# Side-chain changes in a minibinder against a DUF177 domain-containing protein

The target is a DUF177 domain-containing protein from unclassified Chlamydiota.

Target sequence: MKQVFKIYIDQIHDGKTLSFDKYLSKEDFEIEDEENLIFEKPFHLKLKAYLADDLIIINYDVNFYVKIHCSICNELTEIEHDLKNQYFTKEVSSISLCFNPLEEIKSSCLIEIPPYVECKNNCPSREDIKKYFKKEDNKHFPFSKIEE

Starting binder sequence: QSDNEKLIELFEQLVEALENGDEERVKQVMKEIRRINSKIAQKLNELFALMKDDPEKFIEYLKEQIEKAKQGKSSNAAERILRGLASAVQAEQQ

All structures and binding effects described here are computed, and none is measured.

## The target's C-terminal tail and the helix around Glu104

The first mutant combines E23T, in the binder's second helix, with Q42L, in its third. Glu23 rests against the target's Phe143, while Gln42 only grazes the target's Glu147. Predicted binding is about equal to that of the starting design. Neither new residue makes a steady contact, and as the binder shifts, its Leu18, Val26 and Met30 lose their packing on the target's Phe143 and Ile146. These contacts with the tail may therefore contribute little. The starting design is retained.

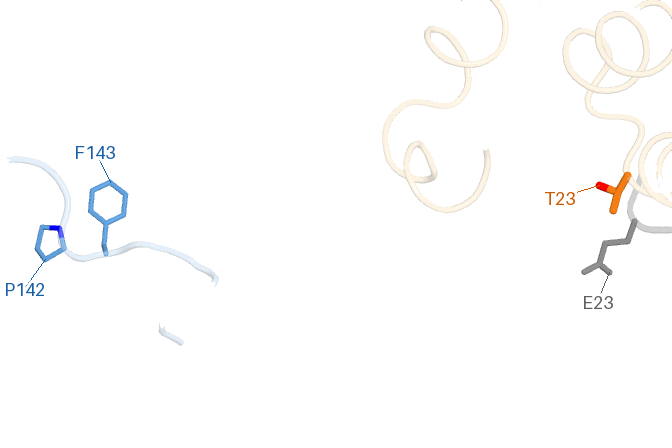
The E23T site near the target's Pro142 and Phe143, with the old side chain in gray, the new one in orange and target residues in blue. Here and below, any dashes link polar atoms that lie close in one sampled model; only those that persist from model to model count as bonds in the text.

N37E alters the loop between the binder's second and third helices, where Asn37 packs against the target's Glu104 and hydrogen-bonds to its Ser107. Versus the starting design, the mutant is predicted to bind far worse. No reliable arrangement of the complex emerges, so there are no new contacts to examine. A longer, negatively charged side chain beside Glu104 is a plausible cause, and the change is dropped.

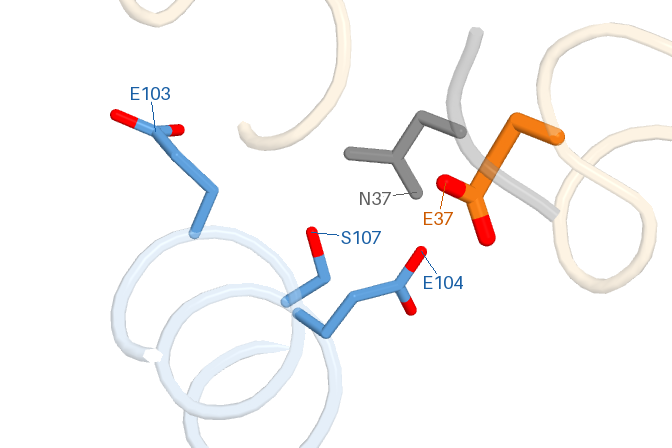
The N37E site with the target's Glu103, Glu104 and Ser107.

D3N lies in the binder's first helix, where Asp3 has no steady contact with the target. The predicted effect is an increase in binding. Asn3 forms a hydrogen bond to the target's Glu103, probably because an amide can donate to a carboxylate that aspartate would repel. The binder also shifts, and its Leu18, Glu23 and Val26 let go of the target's Phe143 and Ile146, again suggesting that these contacts are dispensable. D3N is carried forward in the best design so far.

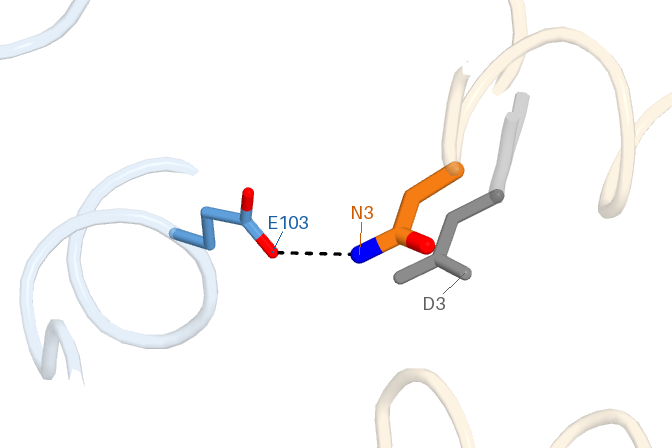
The D3N site with the target's Glu103.

N37H returns to the binder's Asn37, which in this design hydrogen-bonds to the target's Ser107. According to the model, the change likely diminishes binding. His37 packs against Glu104 and Ser107 but makes no hydrogen bond to the serine. The binder moves, gaining bonds from its Lys39 to the target's Gln86 and from its Asn76 to the target's Lys106, yet these do not compensate. The ring may be too bulky for the site, and Asn37 stays.

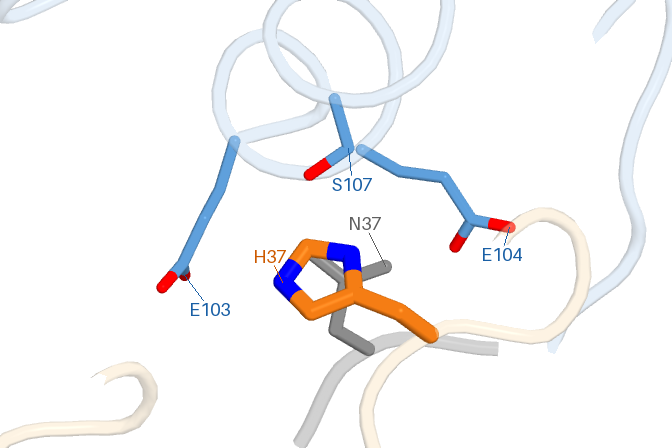
The N37H site with the target's Glu103, Glu104 and Ser107.

## The target's acidic loop and the surface from Ser107 to Pro115

N76Q lengthens a side chain in the loop before the binder's fifth helix. Asn76 hydrogen-bonds to the backbone of the target's Glu32 and packs against its Leu110. The computed verdict is that the change is beneficial. Gln76 preserves both contacts, adds packing against Glu32 and Lys106, and forms a hydrogen bond to Glu34. Elsewhere, the binder's Asn37 regains its packing on the target's Glu104. The extra methylene appears to help the neutral amide span the gap between the target's acidic loop and its helix. N76Q joins D3N in the best design so far.

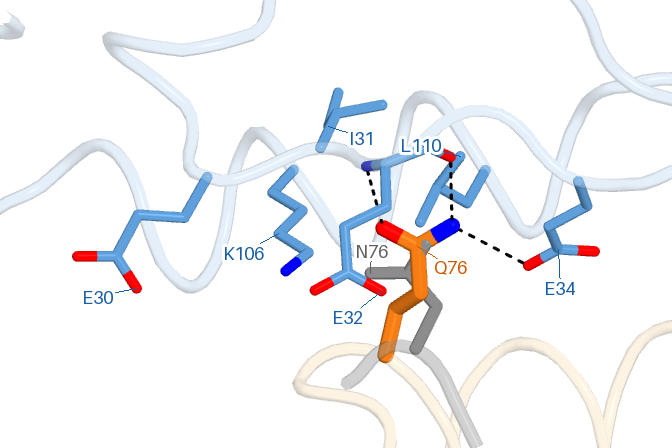
The N76Q site with the target's Glu30, Ile31, Glu32, Glu34, Lys106 and Leu110.

N37A trims the binder's Asn37, which contacts the target's Glu104 and Ser107, to a methyl group. The binder's predicted hold on the target is essentially unchanged. Ala37 merely brushes Glu104, and in the shifted complex the binder's Ile40 settles against Ser107 while its Lys43 leaves the target's Ile111. The hydrogen bond from position 37 thus seems optional, which suggests that the difficulty with histidine and glutamate lies in their size or charge. The change is not adopted.

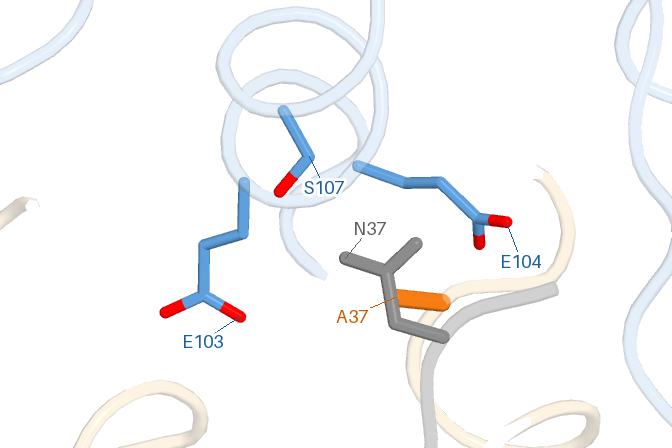
The N37A site with the target's Glu103, Glu104 and Ser107.

The next mutant pairs Q76R with R83K. The binder's Gln76 bridges the target's acidic loop and helix, while Arg83, in the binder's fifth helix, packs against the target's Leu37, Leu110 and Ile113 and hydrogen-bonds to the backbone of Ile113. Binding is expected to be far weaker than that of the best design so far, and the model cannot place the binder with confidence. Arginine may crowd position 76, or lysine may fail to replace the broad guanidinium group at 83. The two effects cannot be separated, and both changes are discarded.

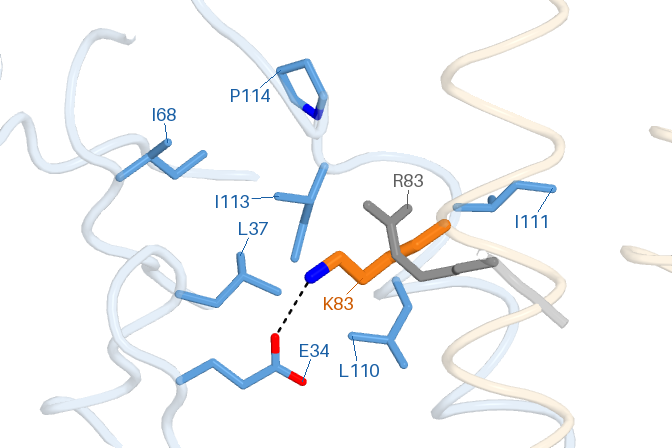
The R83K site with the target's Glu34, Leu37, Ile68, Leu110, Ile111, Ile113 and Pro114.

R83E changes the binder's Arg83 alone, reversing the charge of the residue that lies against the target's Leu37, Leu110 and Ile113. Versus the best design so far, this mutant is predicted to bind far worse. Glu83 retains only a glancing contact with the target's Pro115, and the binder shifts, bringing its Gln76 against the target's Ile31. Glutamate is shorter than arginine and cannot donate a hydrogen bond to a backbone carbonyl, which probably explains why both the packing and the bond disappear. Arg83 is kept.

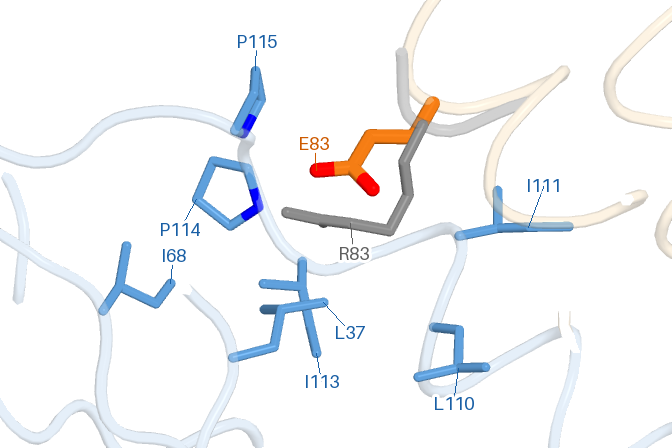
The R83E site with the target's Leu37, Ile68, Leu110, Ile111, Ile113, Pro114 and Pro115.

## The binder's C-terminus and the residues around the target's Ser107

Q94W places a large aromatic side chain at the binder's last position, where Gln94 has no steady contact with the target. The calculation indicates no appreciable change in binding. Trp94 finds no lasting partner either, presumably because a loose chain end does not hold the ring against any surface. The change is not carried forward.

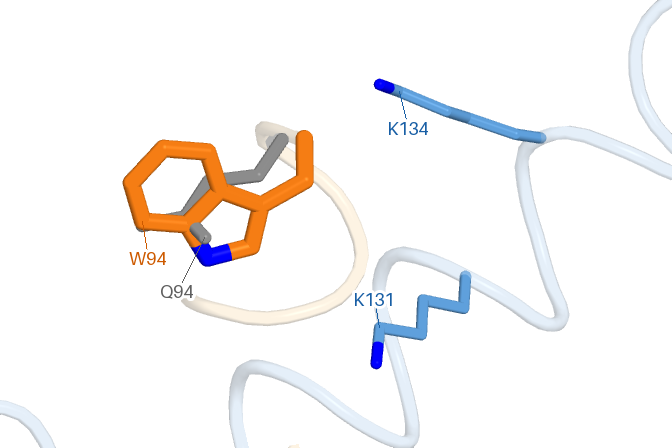
The Q94W site with the target's Lys131 and Lys134.

I36M affects the end of the binder's second helix, where Ile36 makes only marginal contact with the target's Glu104. From what the model says, the change likely diminishes binding greatly, and no dependable complex is obtained. So slight a contact does not explain the result. Replacing a branched side chain with a flexible one might disturb the binder's own packing next to the interface, but this is conjecture. Ile36 remains.

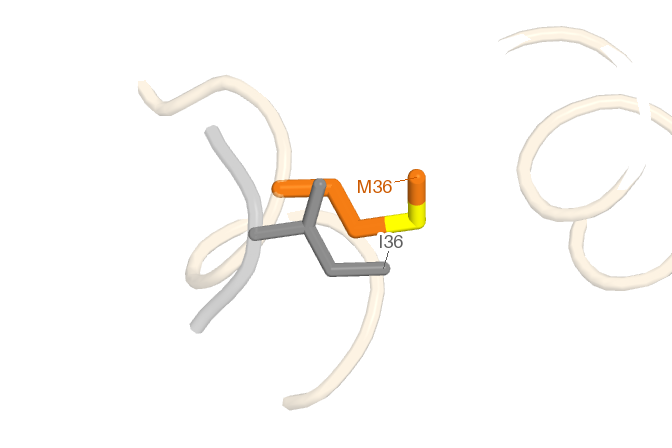
The I36M variant laid onto the earlier design's pose, with no target residue close enough to be drawn.

E79G removes a side chain from the binder's fifth helix. Glu79 hydrogen-bonds to the target's Ser107 and packs against Ser107, Leu110 and Ile111. The change is predicted to be severely detrimental, leaving the binder without a well-defined position on the target. Glycine can supply neither the bond nor the packing, and it also tends to destabilize helices, so lost contacts and a weakened helix could both contribute. Glu79 is retained.

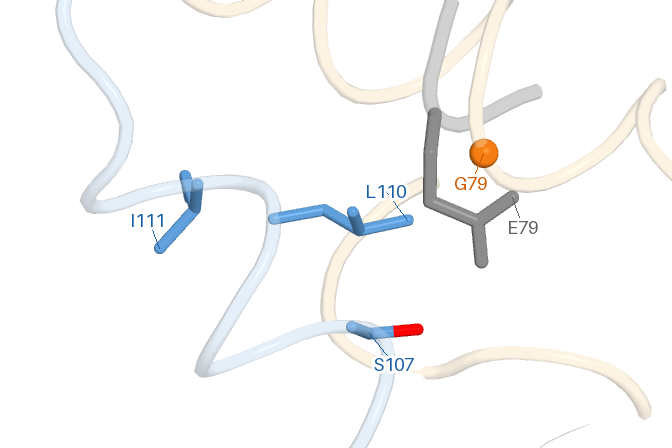
The E79G site with the target's Ser107, Leu110 and Ile111.

Another mutant combines K39V, in the binder's third helix, with D54H, in a binder loop. Lys39 lightly touches the target's Tyr60, Gln86, Tyr87 and Ser108, and Asp54 has no steady contact. With these changes, the modelled hold on the target tightens. Val39 packs against the target's Phe88, Glu104, Ser107 and Ser108, whereas His54 makes no steady contact. The binder shifts so that its Ile40 meets Ser107, while its Ser38 loses hydrogen bonds to Glu104 and its Arg83 leaves Leu110. A compact nonpolar side chain plausibly fits between the target's strand and helix better than lysine does, although neither change is tested alone. Both enter the best design so far.

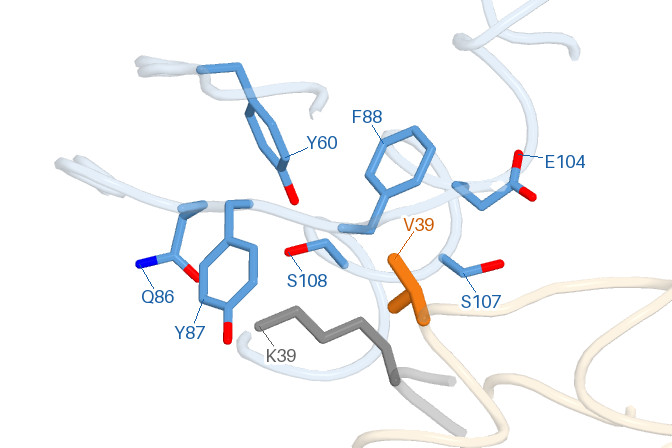
The K39V site with the target's Tyr60, Gln86, Tyr87, Phe88, Glu104, Ser107 and Ser108.

## The loops and strand flanking the target's helix

Q76E exchanges an amide for a carboxylate of nearly the same shape. The binder's Gln76 hydrogen-bonds to the target's Glu34 and Glu32 backbone, and packs against Glu32, Lys106 and Leu110. Predicted binding falls below that of the best design so far. Glu76 keeps the backbone bond and gains a salt bridge with Lys106, but now puts a negative charge beside Glu34. The binder's Glu79 also sits close to the target's Glu103, and the bonds from the binder's Asn3 to Glu103 and Ser75 to Glu32 are lost. Repulsion on this acidic surface seems to outweigh the salt bridge, so Gln76 stays.

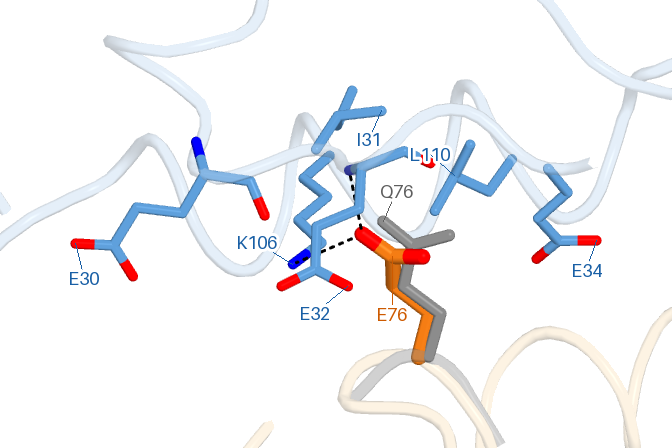
The Q76E site with the target's Glu30, Ile31, Glu32, Glu34, Lys106 and Leu110.

Q42S shortens the binder's Gln42, which now skims the target's Tyr87 and Phe88. The mutant is expected to bind about as well as the best design so far. Ser42 has no steady contact, and elsewhere the binder's Gln76 gains packing against the target's Ile31. As with the earlier mutant containing Leu42, the result suggests that this position contributes little. The change is set aside.

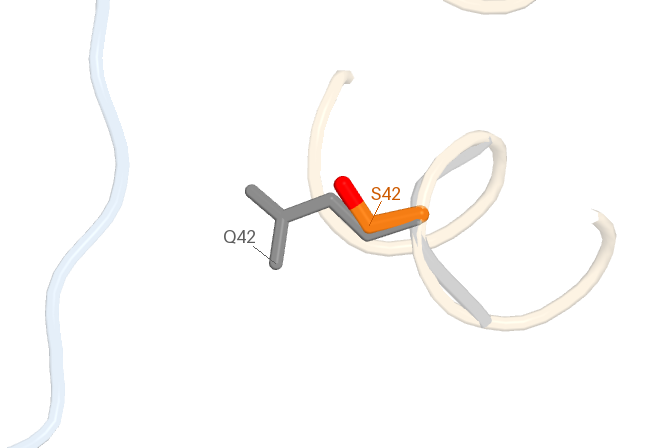
The Q42S site, with the old binder laid onto the new pose and no target residue close enough to be drawn.

N37E is now made in the design carrying Val39, where the binder's Asn37 hydrogen-bonds to the target's Ser107. The computed effect is a decrease in binding, though a smaller one than in the starting design. Glu37 keeps the Ser107 bond and packs against Glu104, but the binder shifts. Its Val39 trades the target's Phe88 for Ile111, its Ser38 trades the Thr89 backbone for Glu104, and its Lys43 loses a salt bridge with Glu112. The longer acidic side chain probably displaces its neighbours from better positions, and Asn37 is kept.

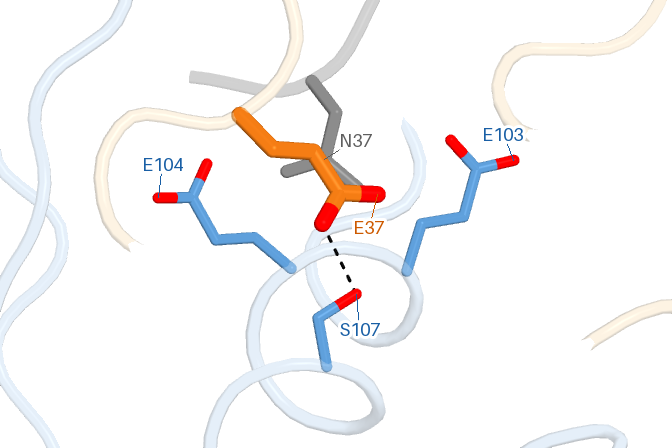
The N37E site in the Val39 background, with the target's Glu103, Glu104 and Ser107.

R83F introduces an aromatic ring where the binder's Arg83 packs against the target's Leu37, Ile111 and Ile113 and hydrogen-bonds to the backbone of Ile113 and Pro114. The model suggests that the change diminishes binding. Phe83 packs against Ile113 and Pro115, but loses the contacts with Leu37 and Ile111 and cannot form the hydrogen bonds. Nonpolar bulk apparently replaces only part of what arginine provides, and the change is not taken up.

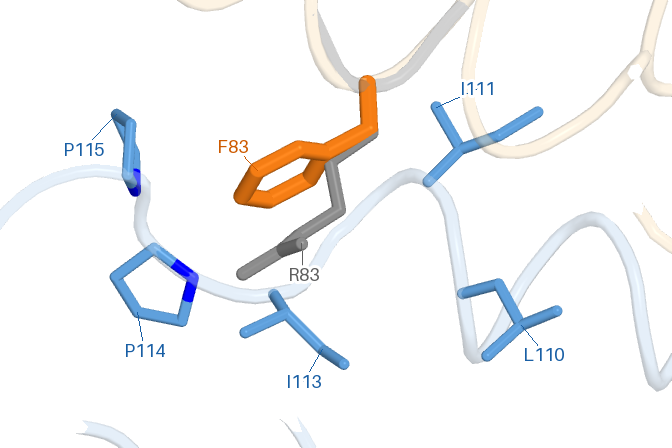
The R83F site, with the old binder laid onto the new pose, showing the target's Leu110, Ile111, Ile113, Pro114 and Pro115.

R80K exchanges one basic residue for another in the binder's fifth helix, where Arg80 packs against the target's Glu34 and forms a salt bridge with it. The change is predicted to be inconsequential. Lys80 keeps the salt bridge without the packing, and the binder's Ser74 gains a hydrogen bond to Glu34. Either positive side chain seems adequate here, and Arg80 remains.

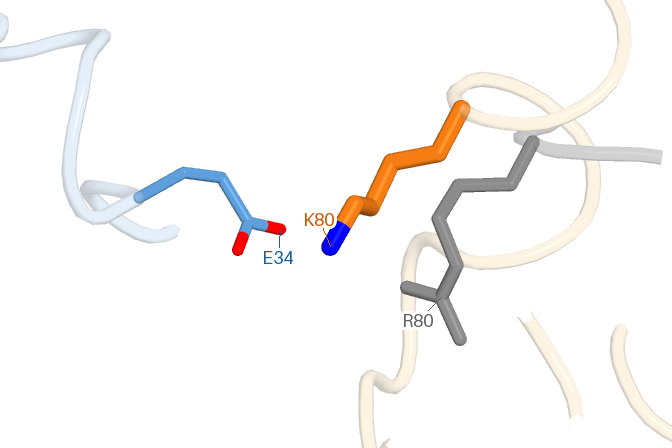
The R80K site with the target's Glu34.

## The interface as a whole

The best design overall carries D3N, K39V, D54H and N76Q. It is predicted to bind far better than the starting design, with a confidently modelled interface.

Final binder sequence: QSNNEKLIELFEQLVEALENGDEERVKQVMKEIRRINSVIAQKLNELFALMKDHPEKFIEYLKEQIEKAKQGKSSQAAERILRGLASAVQAEQQ

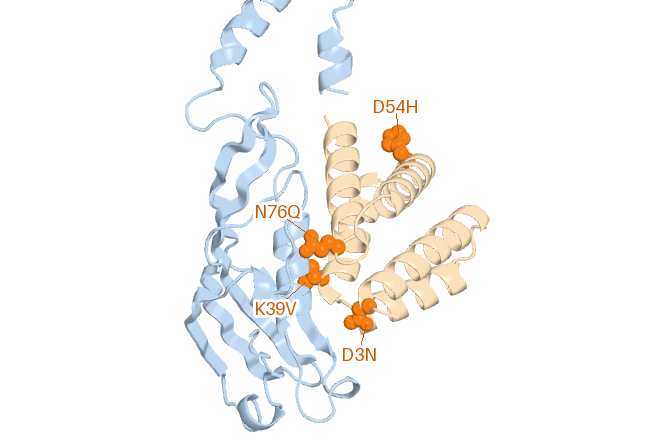
The whole final complex, with the target in pale blue, the binder in pale orange and the side chains that differ from the start as orange spheres.

The predictions favor a binder that covers the target's helix from Glu103 to Glu112 and reaches the loops and strand beside it, with no need for the early contacts to Phe143 and Ile146. The binder's fifth helix appears central. Glu79 bonds to the target's Ser107 and packs on Leu110 and Ile111, and Leu82 also rests on Ile111. Position 83 favors arginine, which combines nonpolar packing with hydrogen bonds to the backbone of the target's Ile113 and Pro114.

Against the target's acidic patches, the predictions favor neutral amides at binder positions 3 and 76, asparagine and glutamine respectively, while either arginine or lysine serves at 80. Position 37 suits a small, uncharged residue. Valine at 39 fits against the target's Phe88 and helix, although its predicted benefit is not separated from that of His54. Positions 42 and 94 appear tolerant.

The changes to avoid, on these predictions, are acidic side chains at binder positions 3, 37, 76 and 83, histidine at 37, phenylalanine at 83, glycine at 79, methionine at 36, and the pairing of Arg76 with Lys83.